User: The target is a DUF3224 domain-containing protein from Alteromonadales: MEHQGSFSIQKWDEDVLTERGEGVKTTQAIIKQAYEGAMAGGSEVAFLMSYQSSAQAVFTGFESFVGAINGLRGSVTFQHSGRFDNGIASSEFVSIPASTTGELSGKHITGRFTSGEAGIARYEISVSS

The starting nanobody, numbered sequentially like the target, is: QVQLQESGGGLVQPGGSLRLSCAASGRIDSSYVMSWFRQAPGKEREFVAVAYGNVDKTFYADSVQGRFTVSRDDAKNTVYLQMNSLKPEDTAVYYCAIAGGAGPGTAGTYWGQGTQVTVSS

Predicted starting complex, target first:
């Protein structure tokens, strides 16, 4: 059974919430993603970003996924904790209990992604009941 | 597979400008992420800039923010780094890197050979 894949960023809207200069700011990012591999479908992410410099941030937020995971169709919300560090993004994420629908109902999903050098987004997941 | 060749480096006085180019010999499209890195003698390679071509997002290291601009010419299959207000601290070999592909079997980072930039009076 596939446990990995990649995603591409389809849209990235970002609004500044507070700004203190020299790249130190908080923002809200709304990002649309397209998944291939073990997850196939689309998602919308709402992240709160805390930049400590122009290209270094930590972030948290939620991702609403719709599609198939290992061929099981449905939807799920993931909670993320991650960072962006000079062209490398990474996050650990977990499905929110009771957010699964359809064939995903009752599944628990955890995972991580990393963009590696130059921004390739690859993810790995574990699915359990 | 993508092959990359940097050019445009050279010797320049402090306060001067250079434009680096990175020509790709393979197919690249907007889903590819393009980055510039640099390495001074005896130091670790450090991030300079990244561009997410399909979503019009760029990020710069604090040390170059406001002085460097990354851009892309899809007709020439080339990406650029415009470097203004150069300082001696910018002296390094500059590398471009392109990473892309969504999906299994396409993940990978391609690096150029590097081009030397020397900022000295």
């Amino acid at each position: 059974m596939e446990h990995q894949g990649s995603f591409s960023i389809q849209k990235w809207d970002e609004d500044v919430l507070t700004e203190r200069g020299e790249g130190v700011k908080t923002t809200q990012a709304i990002i649309k993603q397209a998944y291939e591999g073990a997850m196939a479908g689309g998602s919308e992410v709402a992240f709160l970003m805390s930049y400590q410099s122009s290209a270094q941030a930590v972030f948290t937020g939620f991702e609403s996924f719709v599609g198939a995971i290992n061929g099981l169709r449905g939807s799920v919300t993931f909670q993320h904790s991650g960072r962006f560090d000079n062209g490398i993004a990474s996050s650990e994420f977990v499905s929110i209990p009771a957010s699964t629908t359809g064939e995903l109902s009752g599944k628990h999903i955890t995972g991580r992604f990393t963009s590696g050098e130059a921004g390739i987004a690859r993810y790995e997941i574990s699915v359990s009941s | 597979q993508v092959q990359l060749q940097e050019s445009g480096g050279g010797l320049v006085q402090p306060g001067g400008s250079l434009r680096l180019s990175c020509a790709a010999s393979g197919r690249i499209d907007s889903s590819y992420v393009m980055s510039w890195f640099r390495q001074a003698p005896g130091k670790e390679r450090e991030f300079v800039a990244v561009a997410y071509g399909n979503v019009d997002k760029t990020f710069y290291a604090d040390s170059v923010q406001g002085r460097f601009t990354v851009s892309r010419d899809d007709a020439k299959n080339t990406v650029y780094l415009q470097m203004n207000s150069l300082k001696p601290e910018d002296t390094a070999v500059y590398y471009c890197a392109i990473a892309g592909g969504a999906g299994p079997g396409t993940a990978g980072t391609y690096w150029g050979q590097g081009t030397q930039v020397t900022v000295s009076s």

Model: All the structures and binding outcomes here come from a model, and none is a measurement.

User: Rate S35→Y, V55→Y and A102→W as a change to the nanobody's binding.

Model: Harmful, the model predicts. In the parent sequence, V55 in CDR2 rests against target I9, K11 and W12, while S35 in CDR1 and A102 in CDR3 only graze the target. The variant has no reliable placement, perhaps because three aromatic rings need too much room.

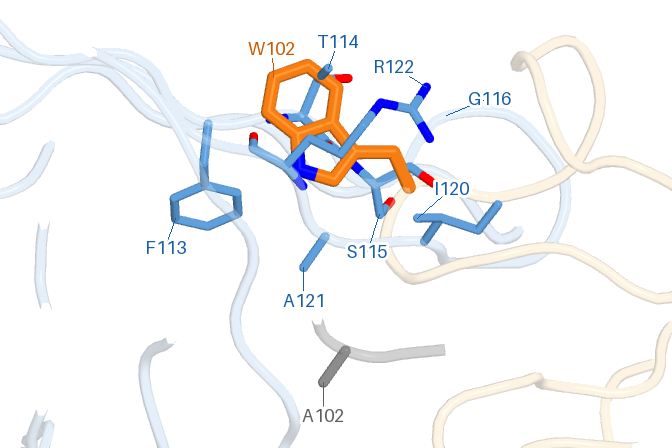
A102→W overlaid on the earlier pose, with the old side chain gray, the new one orange, and target residues including F113, I120 and R122 blue. The close-ups each come from a single predicted structure, whose polar contacts are dashed; some don't hold up in repeat predictions, and the text doesn't count them.

User: Would S31→T, Y32→L and G100→L make it bind any differently?

Model: Yes, more strongly in the prediction, so this becomes the parent sequence. CDR1 positions 31 and 32 make no lasting contact before or after, and CDR3 position 100 still just brushes target I120. The contacts don't explain the gain.

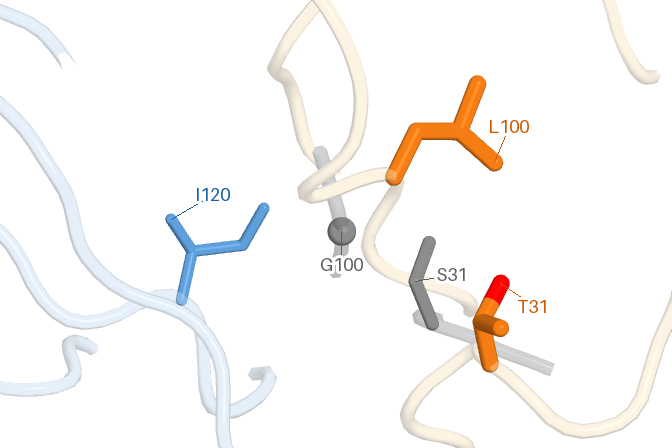
G100→L and S31→T, with target I120.

User: Would a design with Y52→E and G103→I bind weaker or stronger?

Model: Much weaker, by prediction. Y52 in CDR2 lies against target I9 and W12, and G103 in CDR3 skims target E36. No dependable pose remains. A charged glutamate is probably a poor partner for that hydrophobic pair, though the isoleucine may also contribute.

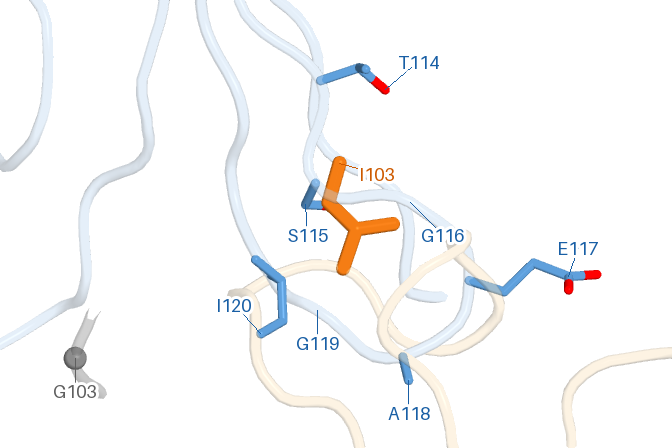
G103→I overlaid on the earlier pose, with target residues T114 through I120.

User: Rate Y52→K with P104→T.

Model: Very harmful to predicted binding. P104 in CDR3 has only a glancing contact with target E36, so the loss of Y52's ring against target I9 and W12 is the likelier cause. The model cannot settle on a complex.

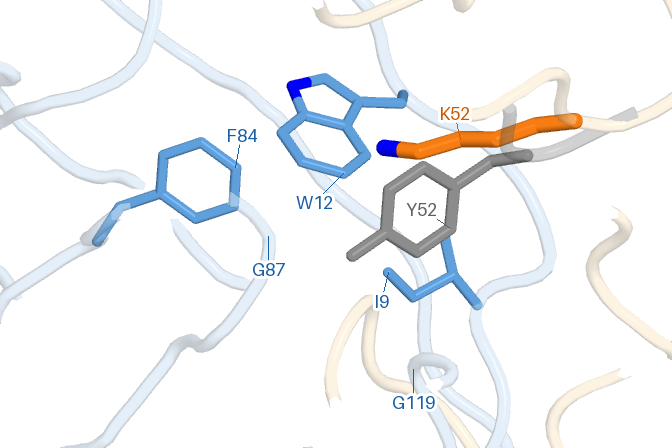
Y52→K overlaid on the earlier pose, with target I9, W12 and F84.

User: Would V50→I and L100→V change binding?

Model: Yes, it is predicted to strengthen, and both swaps are kept. In CDR2, V50 just reaches target G87, whereas I50 also lightly meets A118 and G119. V100 still brushes target I120, and binder V33 loses its contact with A118. The extra carbon at 50 may fill a small gap, but neither swap is tested alone.

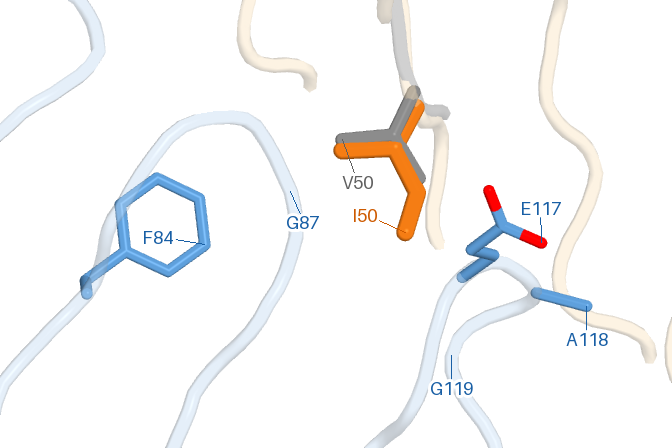
V50→I, with target G87, A118 and G119.

User: Weaker or stronger with K57→M and A99→M?

Model: Far weaker, the model suggests, with no trustworthy pose. K57 in CDR2 leans on target W12 and forms a salt bridge with E14, which uncharged methionine cannot make. A99 in CDR3 nestles against target A118 and I120, a fit that a longer chain may disturb.

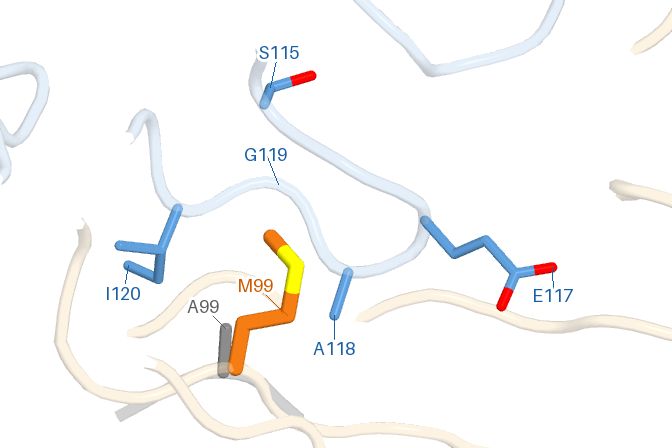
A99→M overlaid on the earlier pose, with target A118, G119 and I120.

User: How do F59→Y, A99→L and A102→L rate?

Model: As strongly harmful in the model. F59 in CDR2 sits among target W12, Y51 and F84, A99 meets A118 and I120, and A102 now rests on E36. All three snug contacts receive larger side chains, so crowding could explain why no convincing complex emerges.

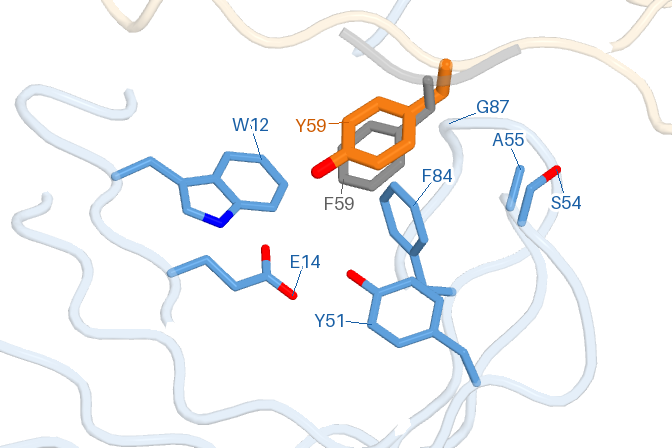
F59→Y, with target W12, Y51 and F84.

User: Would N54→Q, A99→R and A102→L make a difference?

Model: Yes, predicted binding is much weaker and the placement uncertain. N54 in CDR2 hydrogen-bonds to the backbone of target I9, and glutamine's extra length may spoil that geometry. Arginine also brings charge toward hydrophobic target A118 and I120, while leucine adds bulk beside E36.

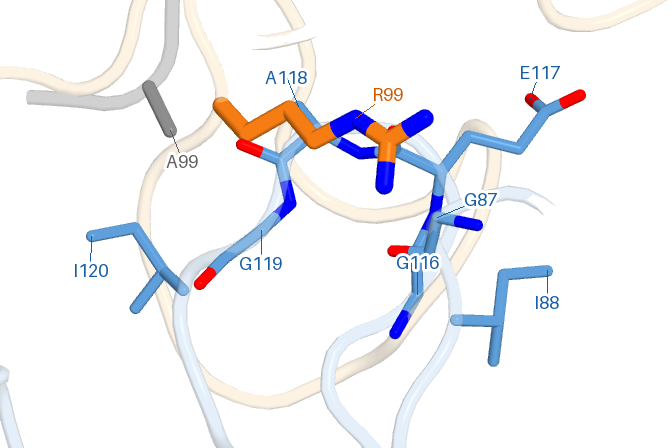
A99→R overlaid on the earlier pose, with target E117, A118 and I120.

User: Is a design with V33→Y and N54→Y weaker or stronger?

Model: It is expected to be far weaker. V33 in CDR1 lies against target G119, and N54 holds the backbone of I9. Close approaches to backbone probably leave little space for two tyrosines, and the model finds no secure pose.

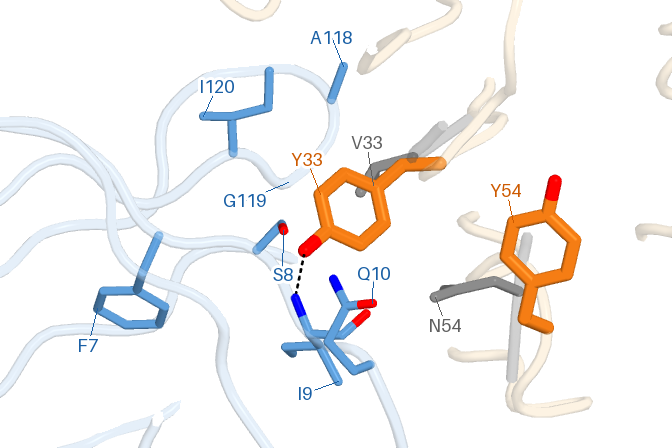
V33→Y and N54→Y, with target I9, A118 and G119.

User: Rate V33→T, I50→V and G101→L.

Model: Harmful, as computed. T33 trades the contact with target G119 for a hydrogen bond to A118's backbone, V50 falls out of reach, and CDR3 position 101 shifts its faint contact from target I120 to E36. Binder F37 gains target A118 as A99 loses it. The new bond apparently doesn't repay the other changes.

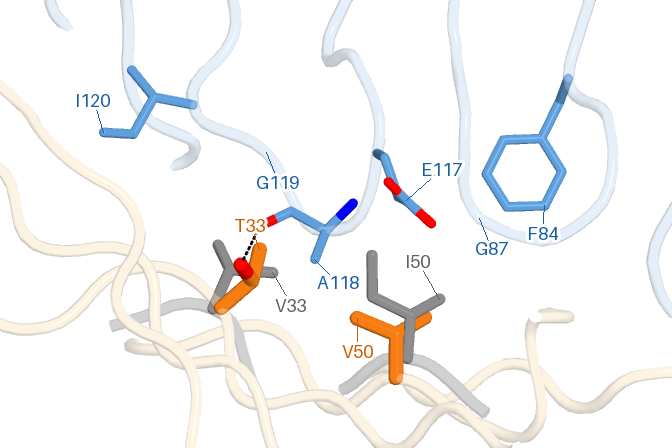
V33→T and I50→V, with target G87, A118 and G119.

User: Would Y52→I and V55→M alter binding?

Model: Yes, the prediction is much weaker, without a credible pose. Both original residues cover target I9 and W12, and V55 also meets K11. The replacements are hydrophobic, which suggests that this patch needs a matching shape as well.

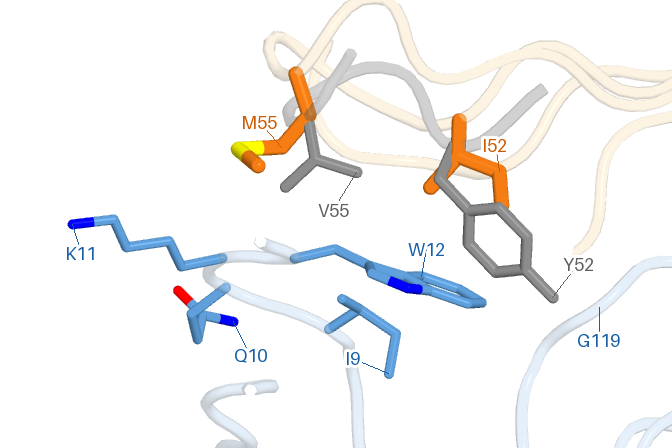
V55→M and Y52→I overlaid on the earlier pose, with target I9, K11 and W12.

User: Do F59→L and G108→A weaken or strengthen it?

Model: They weaken it, the model predicts. Of F59's three aromatic partners on the target, leucine keeps F84 but loses W12 and Y51, plausibly the main cost. CDR3 position 108 gives up a marginal contact with target R122, and framework Q65 loses a hydrogen bond to target S54.

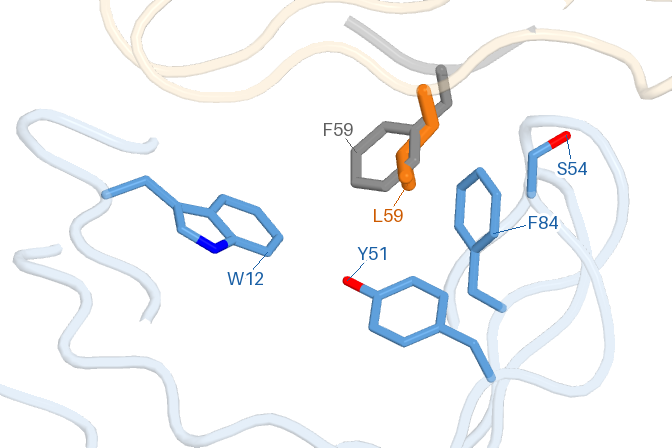
F59→L, with target W12, Y51 and F84.

User: Rate I50→V together with G103→D.

Model: Very harmful, by prediction. In the current parent sequence, G103's backbone hydrogen-bonds to target E36. Aspartate loses that bond, perhaps because the two acids repel. V50 retains only a light touch on target G87, although binder V33 regains A118.

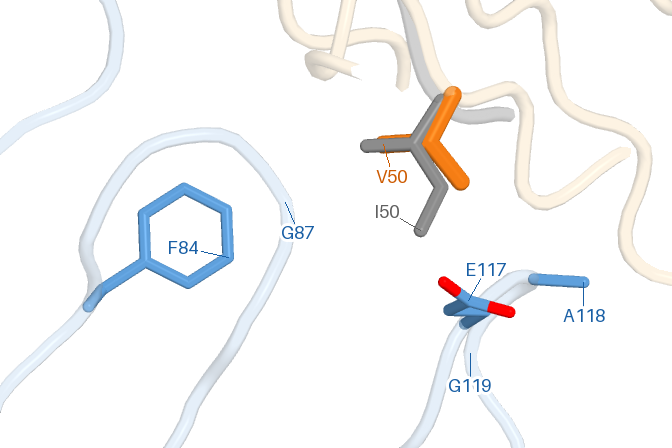
I50→V, with target G87, A118 and G119.

User: Would K57→R and A99→Y bind any differently?

Model: No, predicted binding is essentially the same, and the parent sequence stays. R57 keeps target W12 and the E14 salt bridge and adds a hydrogen bond to Y51. Y99 keeps target A118 and I120, reaches S8 and bonds to A118's backbone. The pose changes, however, so a large residue can fit at 99, but perhaps only if the binder shifts.

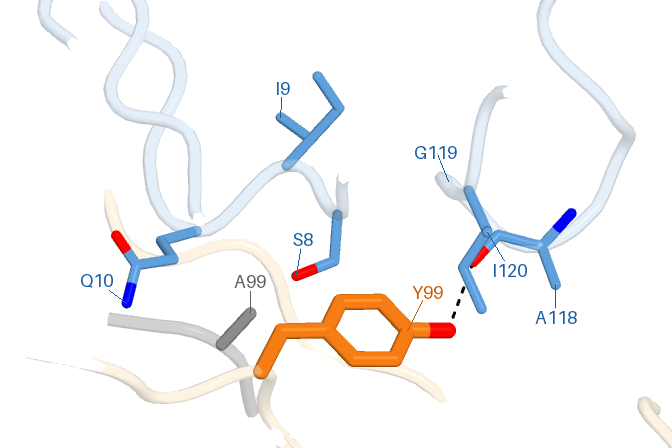
A99→Y with the old binder overlaid on the new pose, showing target S8, A118 and I120.

User: Weaker or stronger with P104→H and G108→Q?

Model: Stronger in the model, making this the parent sequence. Neither new side chain holds the target, and the faint contact from 108 to target R122 disappears. Binder A107, however, now rests on target I120 and hydrogen-bonds to R122 through its backbone. Replacing proline and glycine may reshape CDR3.

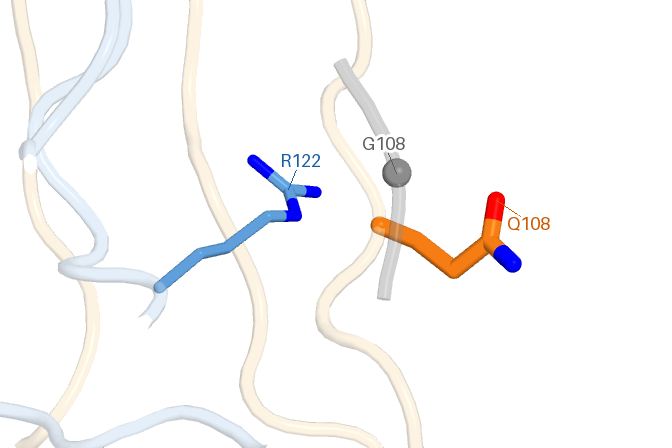
G108→Q, with target R122.

User: Rate Y52→E with F59→E.

Model: Severely harmful, the model predicts, with no clear bound arrangement. Two rings that cover target I9, W12, Y51 and F84 become carboxylates, which are likely costly to bury against that largely nonpolar surface.

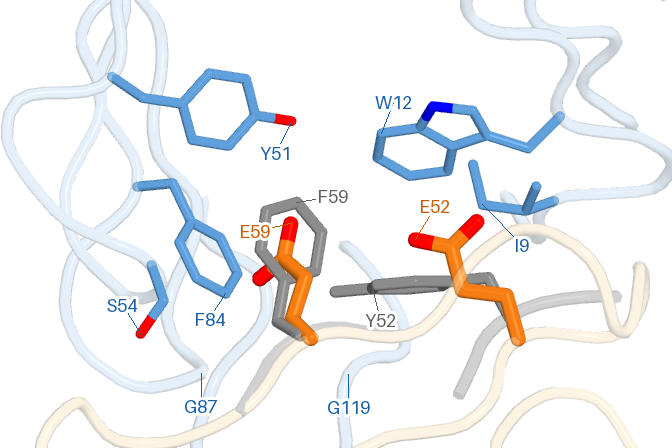
Y52→E and F59→E overlaid on the earlier pose, with target I9, W12, Y51 and F84.

User: Would V33→A and A99→F change things?

Model: Yes, binding is expected to be far weaker, and the pose is unresolved. Alanine shortens the side chain meeting target G119, while phenylalanine enlarges the one meeting I120. Since tyrosine is tolerated at 99 alongside R57, bulk alone is an incomplete explanation.

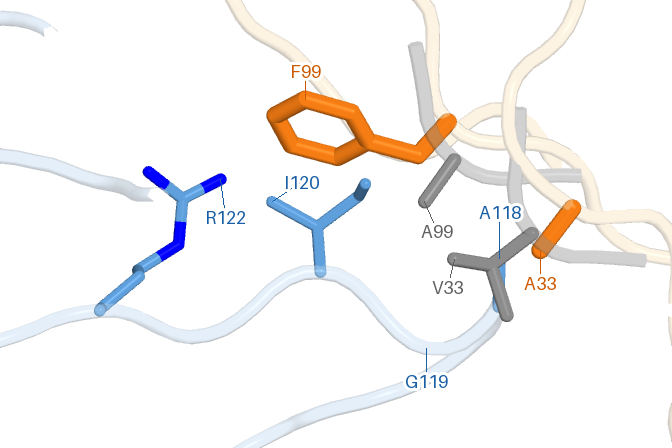
A99→F and V33→A, with target A118, G119 and I120.

User: Would S35→E and G53→H bind weaker or stronger?

Model: Weaker, as modelled. S35 only skims target E117 and A118, whereas E35 presses on A118 and hydrogen-bonds to its backbone. Position 53 in CDR2 stays out of steady contact. Binder F37 loses target E117 and binder T109 loses A118, so the new acid may unsettle this loop.

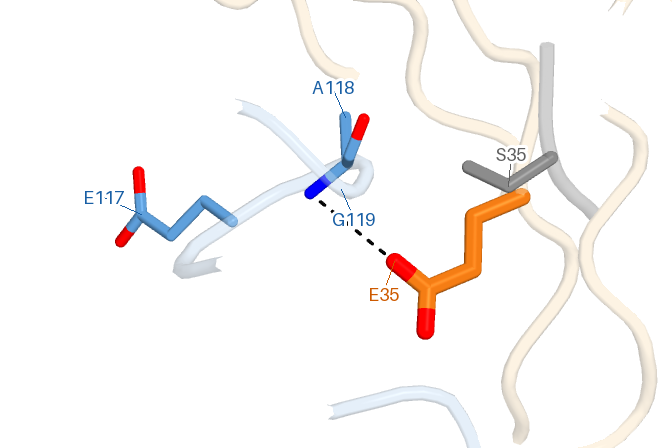
S35→E, with target E117, A118 and G119.

User: Which design is best overall?

Model: The one carrying S31→T, Y32→L, V50→I, G100→V, P104→H and G108→Q. Its predicted binding is far better than the start's, with moderate confidence in the interface.

Its sequence is: QVQLQESGGGLVQPGGSLRLSCAASGRIDSTLVMSWFRQAPGKEREFVAIAYGNVDKTFYADSVQGRFTVSRDDAKNTVYLQMNSLKPEDTAVYYCAIAVGAGHGTAQTYWGQGTQVTVSS

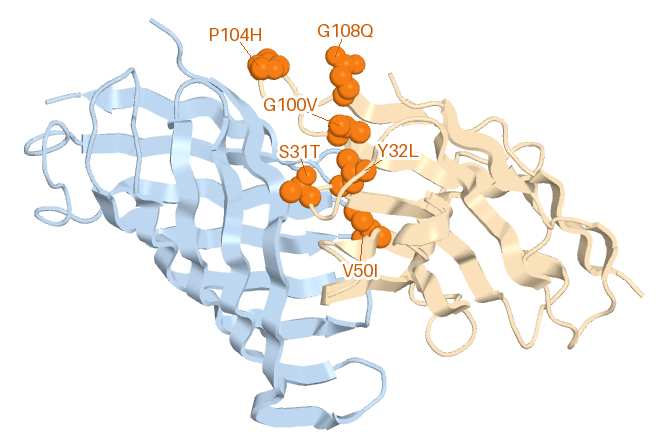
The final complex, with the target pale blue, the binder pale orange and side chains that differ from the start as orange spheres.

User: What does this target want from a binder?

Model: The predictions favor aromatic rings at binder 52 and 59 over the target's strand residues I9, W12, Y51 and F84, with a positive side chain at 57 facing E14. They favor keeping V55, N54 and G103, whose backbone bonds to target E36. Against the target's E117–I120 loop, they favor compact hydrophobic residues: V33, I50 and, in this pose, A99.

The framework also contributes, though no swap tests it: R45 pairs with target E117, F47 covers N86 and G87, and Y60 and D62 hydrogen-bond to S54.

The predicted gains come from swaps at the edge of the interface or outside it. Designs with charge at 52 or 59, an acid at 35 or 103, or several enlarged contact residues fare worse in the model, though every swap comes with others, so these preferences are inferences.